The target was an acetyltransferase (GNAT) family protein from Roseobacteraceae, possibly a single domain of it.

Target sequence: MSLSIRPISTEAALDLRHAVLWPDHPRDFSRVDQDDSATHFGAFQGDDLVCVVSLFNTPQGVQLRKFATLPQWQGQGIGSRMLRHVLYQFSDAPRIFLDARSEASGLYQRFGFRIYEDGVIKNGRPYCRMERLNQSVS

Starting minibinder sequence: PPTKLDRILDRLARGLKPGSSARNGRGPDDEEEDLVRYLLRQAREIAEEEPELGLTEEEAKAAVLAAFAERHPDAPVVQRAVRRLRQ

A model of the two together, with the target as the first chain:
Amino acid sequence: MSLSIRPISTEAALDLRHAVLWPDHPRDFSRVDQDDSATHFGAFQGDDLVCVVSLFNTPQGVQLRKFATLPQWQGQGIGSRMLRHVLYQFSDAPRIFLDARSEASGLYQRFGFRIYEDGVIKNGRPYCRMERLNQSVS
Amino acid sequence: PPTKLDRILDRLARGLKPGSSARNGRGPDDEEEDLVRYLLRQAREIAEEEPELGLTEEEAKAAVLAAFAERHPDAPVVQRAVRRLRQ
């Protein structure tokens, strides 16, 4: 009920990535070289960080990566609230893009993302590449 | 007895548990992409932080890749990441 979303440090994002994505790997496993220049958001239930996402400026647009929610908090709409927050904060970005597992594409489609490359098999895993374009920006 | 480099590489390679589930994110499974970046970062750190070893970044990379491939011979994600970085 008291969920809040705000910017967080690289180190806070890395802690949650480690706990959610790669708990059995070194903490630095999920660090991205551009983390210190990226924007990271955390969703907090009370004082507890429960969801993170990172946005990276690239020549191809703003890339959304490392979107992770603690397992015990999944299925409660936190990811949707985070995505809505991100889209509001980046409303002037000409392009936001991401790679998604095919089963997650419906979430992103509901928020205006569309698939621009489907059926991508990389390293034995199917995923789709999705983008959201801001039509009022060149 | 193992060299200093051998001890560093053994510690790094033992710290990885390939094929562990990262099933809780909403994005694509990034294990191979994260591993590629991690291996390159470890090579860079060895070259920078252990100057007495006299390794260029490329020499450190070759050593890291060999150590991880050797320690995890049955881990497809490790073998794929090593193959990519050797190209």

Every structure and effect reported here was computed by a predictive model, not measured.

## Variant 1: Gly15

This variant had leucine in place of Gly15, a residue in the binder's first helix that only grazed target Asp24, His25 and Pro26. The replacement was predicted to be deleterious, so the starting design remained the incumbent, the best design so far. The model could not place the variant reliably. Leucine may have crowded the target or disfavored a backbone shape that glycine allowed.

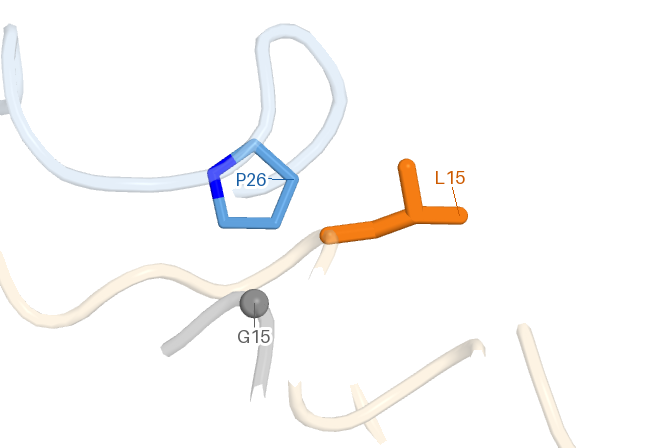
Leucine (orange) in place of Gly15 (gray), overlaid on the earlier pose, with target Pro26 in blue. The close-ups each come from a single predicted structure, whose polar contacts are dashed; the text goes by what most predictions agree on, which may be fewer bonds.

## Variant 2: Lys17

Tyrosine went in place of Lys17, a binder loop residue that rested against target Asp24 and made a backbone hydrogen bond to His25. By the model, this variant was less likely to bind. Its placement on the target was uncertain, so no new contacts could explain the result.

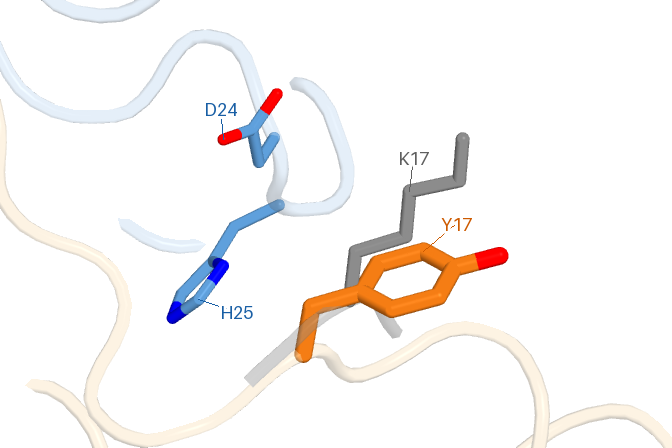
Tyrosine in place of Lys17, with target Asp24 and His25.

## Variant 3: Lys17 and Asp34

Glycine in place of Lys17 came together with isoleucine in place of Asp34. The lysine touched target Asp24 and His25. The aspartate, in the binder's second helix, hydrogen-bonded to target Trp22, lay against Phe29 and formed a salt bridge with Lys66. The pair was predicted to be deleterious, and no dependable complex emerged. Isoleucine could supply neither polar interaction, but the effects of the two replacements could not be separated.

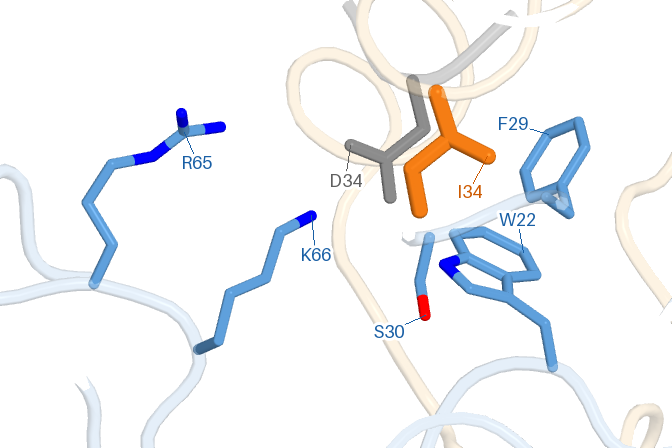
Isoleucine in place of Asp34, overlaid on the earlier pose, with target Trp22, Phe29 and Lys66.

## Variant 4: Arg26 and Asp30

The binder's loop received methionine in place of Arg26 and glutamate in place of Asp30. The arginine lay against target Phe67, their backbones hydrogen-bonded, while the aspartate formed salt bridges with target Arg65 and Lys66. The model found this variant more likely to bind, and it became the incumbent.

Both new residues kept those interactions, and Met26 also reached target Leu107. A flexible, uncharged side chain plausibly suited this hydrophobic patch better than arginine, although the comparison isolated neither replacement.

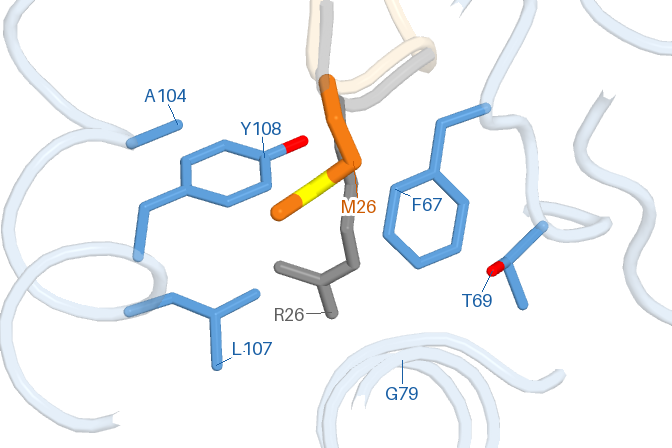
Methionine in place of Arg26, with target Phe67, Leu107 and Tyr108.

## Variant 5: Arg37

In the second helix, glutamate went in place of Arg37, whose positive charge sat close to that of target Arg65. The replacement was predicted to be beneficial and was carried forward. Glu37 touched target Val32, while binder Arg41 gained a salt bridge with target Asp33, and binder Tyr38 and Gln42 reached target Asp28. Relief of charge repulsion probably let the helix settle more favorably.

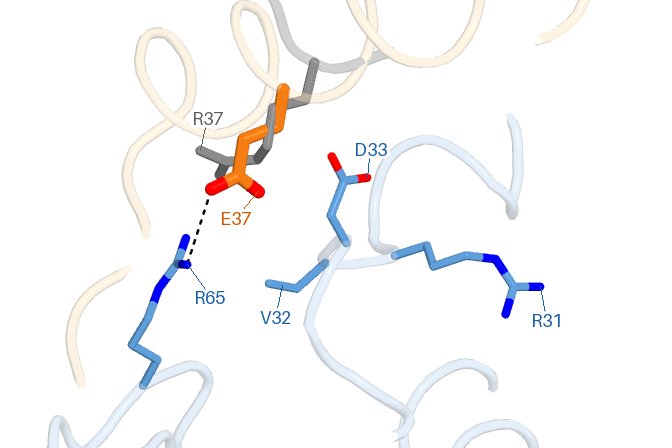
Glutamate in place of Arg37, with target Val32, Asp33 and Arg65.

## Variant 6: Arg23

This variant carried proline in place of Arg23, a loop residue with a backbone hydrogen bond to target Arg101. It was less likely to bind than the incumbent, by the model. Pro23 only brushed target Val20, and the hydrogen bonds from binder Glu31 and Gln42 to target His25 and Asp28, respectively, disappeared. Proline's ring restricts the backbone and may have shifted the loop in this particular sequence.

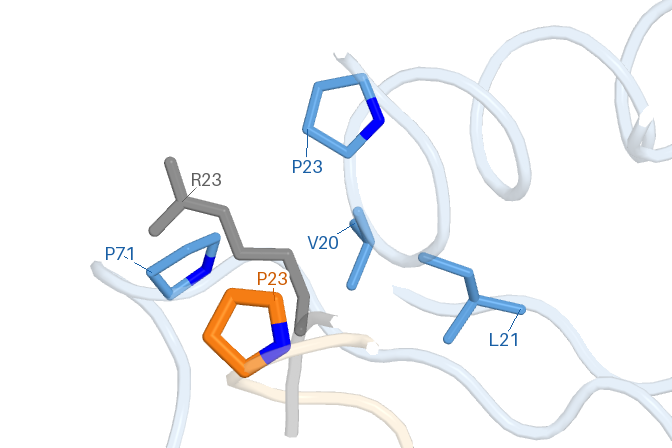
Proline in place of Arg23, with target Val20, Leu21 and Pro23.

## Variant 7: Ser21

Asparagine was put in place of Ser21, a loop residue in faint contact with target Leu21 and Trp22. The predicted effect was neutral, and the incumbent stayed. Asn21 was just as loosely engaged, suggesting that this side chain contributed little. Some hydrogen bonds elsewhere, including that of binder Arg23, vanished without evident cost.

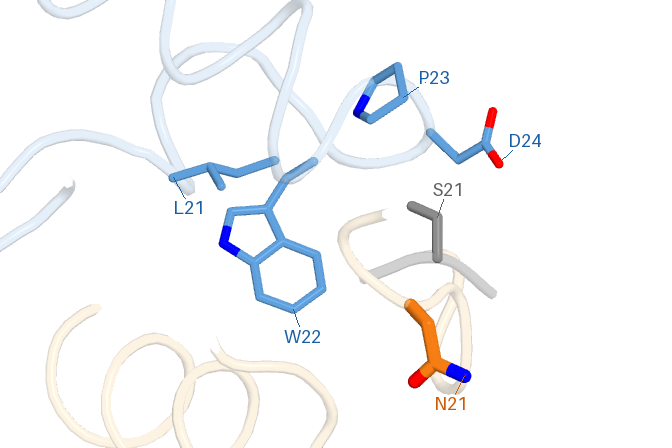
Asparagine in place of Ser21, with target Leu21 and Trp22.

## Variant 8: Glu31

The second helix received aspartate in place of Glu31, which leaned on target Trp22 and hydrogen-bonded to His25. This replacement was predicted to be deleterious. Asp31 still touched the tryptophan but lost the hydrogen bond, and the binder's loop contacts rearranged. With the same charge on a side chain one carbon shorter, aspartate probably lacked the necessary reach.

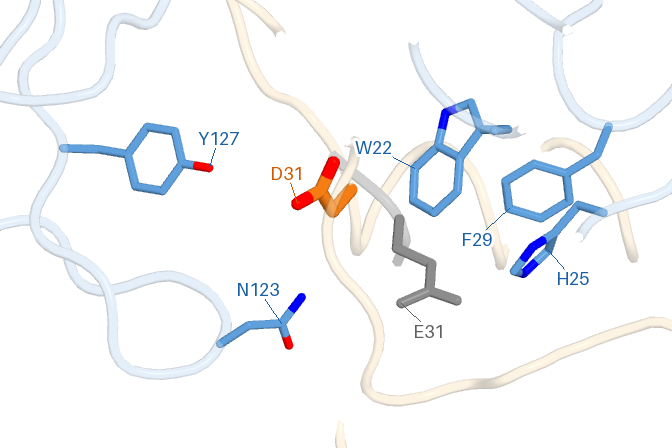
Aspartate in place of Glu31, with target Trp22 and His25.

## Variant 9: Arg41

Serine went in place of Arg41, a second-helix residue that formed salt bridges with target Asp28 and Asp33 and hydrogen-bonded to the backbone of the former. The model rated the variant less likely to bind. Ser41 made no consistent contact, and several binder loop contacts were also lost. Short and uncharged, serine presumably could not span the acidic patch.

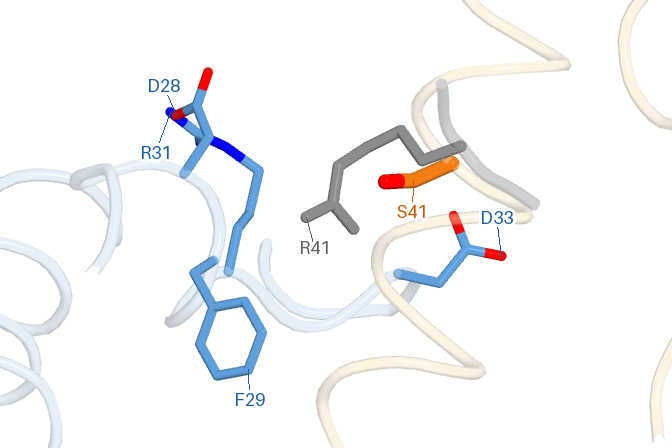
Serine in place of Arg41, with target Asp28 and Asp33.

## Variant 10: Arg80

In the binder's fourth helix, lysine stood in place of Arg80, which hydrogen-bonded to target Asn123. By the model, binding was about as likely as before, and the replacement was not kept. Lys80 had no lasting contact with the target, so the original hydrogen bond appeared dispensable.

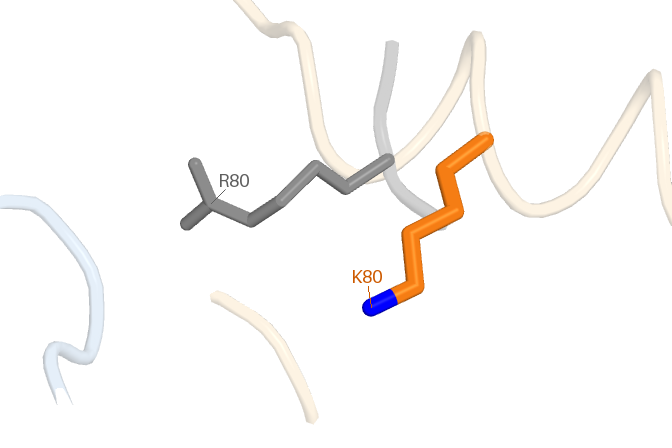
Lysine in place of Arg80, with the old binder overlaid on the new pose.

## Variant 11: Lys17

This variant had serine in place of Lys17, the loop residue beside target Asp24 and His25. The replacement was predicted to be strongly deleterious, and the model settled on no reliable arrangement. Since tyrosine had also fared poorly, lysine's long, positively charged side chain may have mattered next to the target's aspartate.

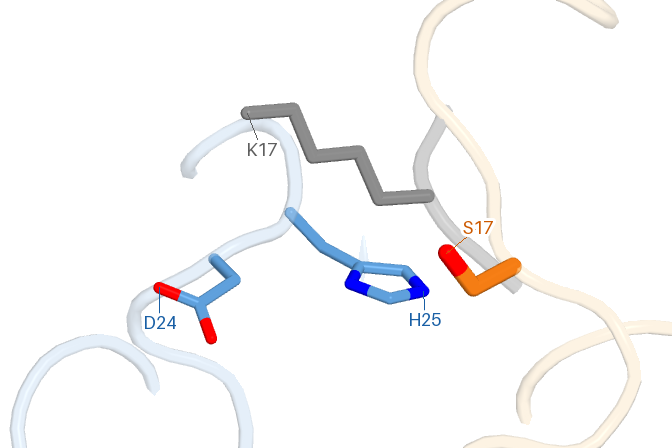
Serine in place of Lys17, with target Asp24 and His25.

## Variant 12: Arg23 and Arg80

Proline in place of Arg23 was combined with valine in place of Arg80. The former arginine made a backbone hydrogen bond to target Arg101, and the latter hydrogen-bonded to target Asn123. Together the replacements were predicted to be neutral, leaving the incumbent unchanged.

Pro23 now rested against target Val20 and the target's own Pro23, while Val80 made no persistent contact. The closer packing may have helped, but the contacts did not explain why proline was tolerated here and not alone.

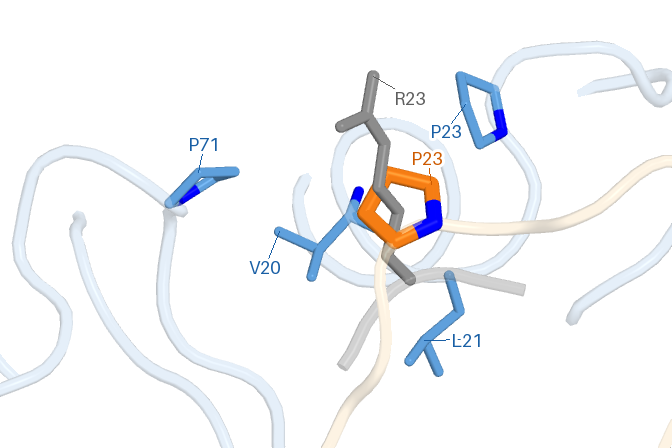
Proline in place of Arg23, with target Val20 and Pro23.

## Variant 13: Leu16

Glutamine went in place of Leu16, a loop residue nestled against target His25 and Phe29. The variant was much less likely to bind, by the model, and could not be positioned with confidence. A polar amide was probably a poor substitute for leucine's hydrocarbon surface against these rings.

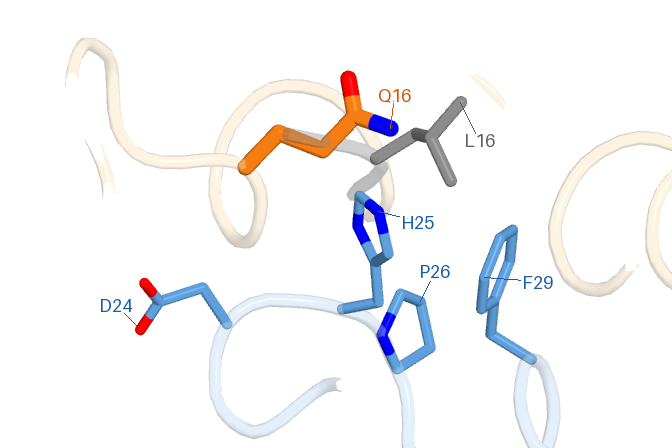
Glutamine in place of Leu16, overlaid on the earlier pose, with target His25 and Phe29.

## Variant 14: Leu16

Proline was tried in place of Leu16, at the same contact with target His25 and Phe29. The predicted effect was strongly deleterious, again without a trustworthy complex. Proline is nonpolar but compact and rigid, so the position seemed to need leucine's reach or backbone freedom as well as its hydrophobicity.

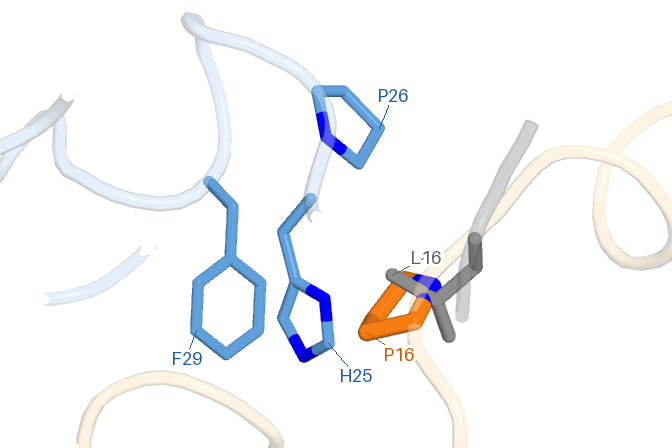
Proline in place of Leu16, with target His25, Pro26 and Phe29.

## Variant 15: Ser21

The loop received proline in place of Ser21, which skimmed target Leu21 and Trp22. The model judged the variant about equally likely to bind, and the incumbent was retained. Pro21 remained in marginal contact, and binder Arg23 lost its backbone hydrogen bond. Tolerance of both asparagine and proline suggested a permissive position.

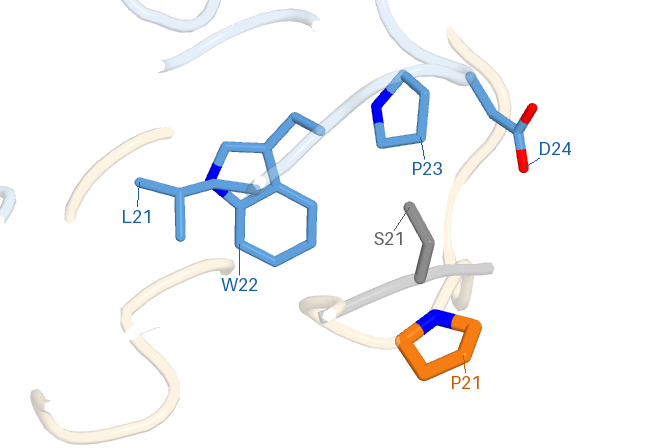
Proline in place of Ser21, with target Leu21 and Trp22.

## Variant 16: Met26

Aspartate went in place of Met26, which lay against target Phe67 and Leu107 and shared a backbone hydrogen bond with the phenylalanine. By the model, binding became far less likely. No arrangement was reliable, but the probable cause was the cost of stripping water from a charged group to set it on a hydrophobic patch.

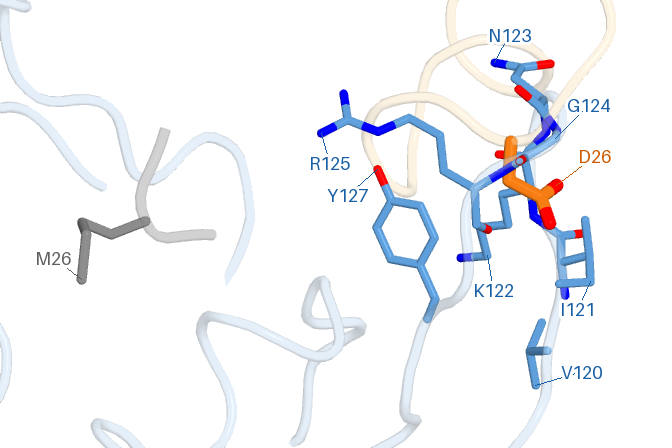
Aspartate in place of Met26, overlaid on the earlier pose, with target Lys122, Asn123, Arg125 and Tyr127.

## Variant 17: Pro28

This variant had tyrosine in place of Pro28, a loop residue touching target Asp99. The replacement was predicted to be beneficial, and the variant became the incumbent.

Tyr28 packed against target Asp99, Ala100, Lys122 and Tyr127 and hydrogen-bonded to the lysine's backbone. Its own backbone hydrogen-bonded with that of target Asp99, and binder Asp29 gained a salt bridge with target Lys66. Tyrosine likely helped by offering a broad aromatic surface and a backbone NH, both of which proline lacks.

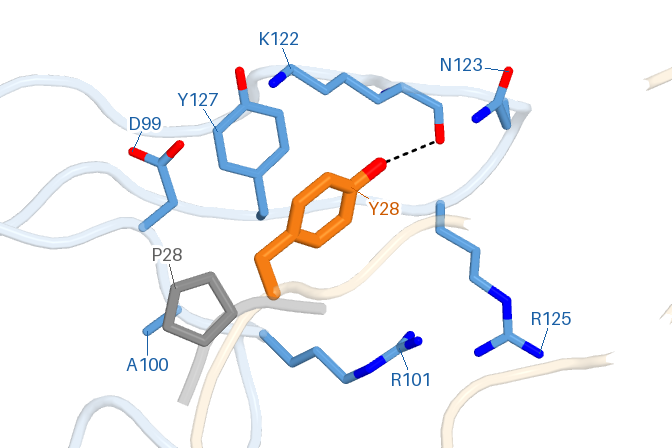
Tyrosine in place of Pro28, with target Asp99, Ala100, Lys122 and Tyr127.

## Variant 18: Met26 and Gly27

Valine in place of Met26 accompanied tyrosine in place of Gly27. The methionine contacted target Phe67 and Leu107, with a backbone hydrogen bond to Tyr108. The glycine lightly touched target Asp99, Ala100, Arg101 and Tyr108. The combination was predicted to be strongly deleterious.

Both new residues made only glancing contact, and binder Tyr28 lost its backbone bond with target Asp99. Valine may have been too short, or the loop may have needed glycine's flexibility; the variant could not distinguish these explanations.

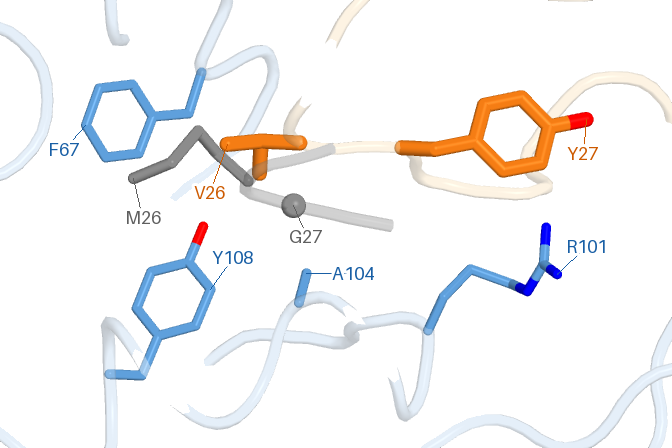
Valine in place of Met26 and tyrosine in place of Gly27, with the old binder overlaid on the new pose beside target Phe67, Arg101 and Ala104.

## Variant 19: Glu30

Aspartate went in place of Glu30, restoring the starting residue at a loop position that by now hydrogen-bonded to target Asn123. The model found the variant more likely to bind, making it the incumbent. Asp30 kept that bond and also packed against target Lys122, so the shorter side chain perhaps fitted the remodelled loop better. This hinted that methionine had driven the gain in variant 4, though the surroundings had since changed.

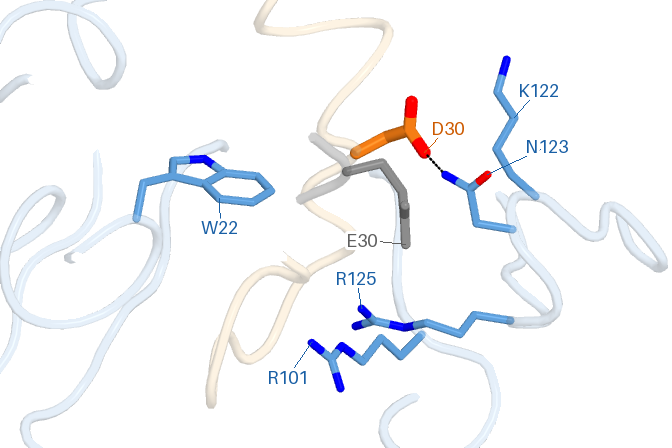
Aspartate in place of Glu30, with target Lys122 and Asn123.

## The design and the target's preferences

Variant 19 was the best design overall and, by the model, far more likely to bind than the start, with a confidently predicted interface. It retained methionine in place of Arg26, tyrosine in place of Pro28 and glutamate in place of Arg37.

Final sequence: PPTKLDRILDRLARGLKPGSSARNGMGYDDEEEDLVEYLLRQAREIAEEEPELGLTEEEAKAAVLAAFAERHPDAPVVQRAVRRLRQ

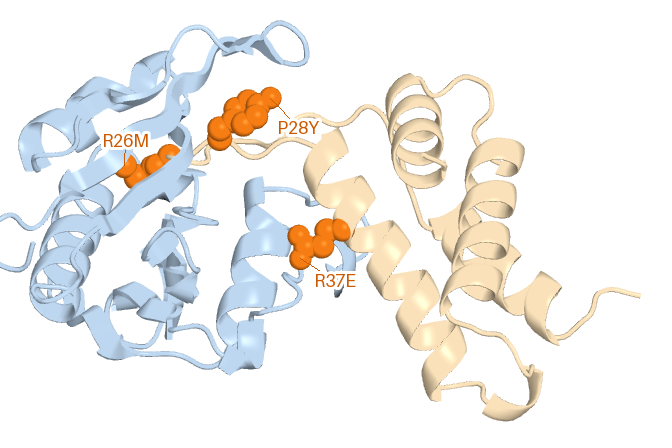
The final complex, with the target pale blue, the binder pale orange and side chains that differ from the start as orange spheres.

The predictions favored an interface carried by the binder's long loop and second helix. In the loop, they favored hydrophobic side chains with enough reach: Leu16 against target His25 and Phe29, and Met26 against target Phe67 and Leu107. They also preferred a long, basic Lys17 beside target Asp24, an aromatic Tyr28 among target Asp99, Lys122 and Tyr127, and a short, acidic Asp30 by target Lys122 and Asn123.

Along the helix, they favored Glu31 reaching target His25, glutamate over arginine at position 37, and Arg41 spanning target Asp28 and Asp33. Binder Asp34 kept its bonds to target Trp22 and Lys66, although it was never replaced alone. Binder positions 21 and 80 appeared tolerant.

The predictions argued against a polar residue or proline at binder position 16, tyrosine or serine at 17, a charge at 26, shorter side chains at 31 and 41, and a positive charge facing target Arg65. They also disfavored proline at binder position 23 on its own, and valine at 26 combined with a bulky tyrosine at 27.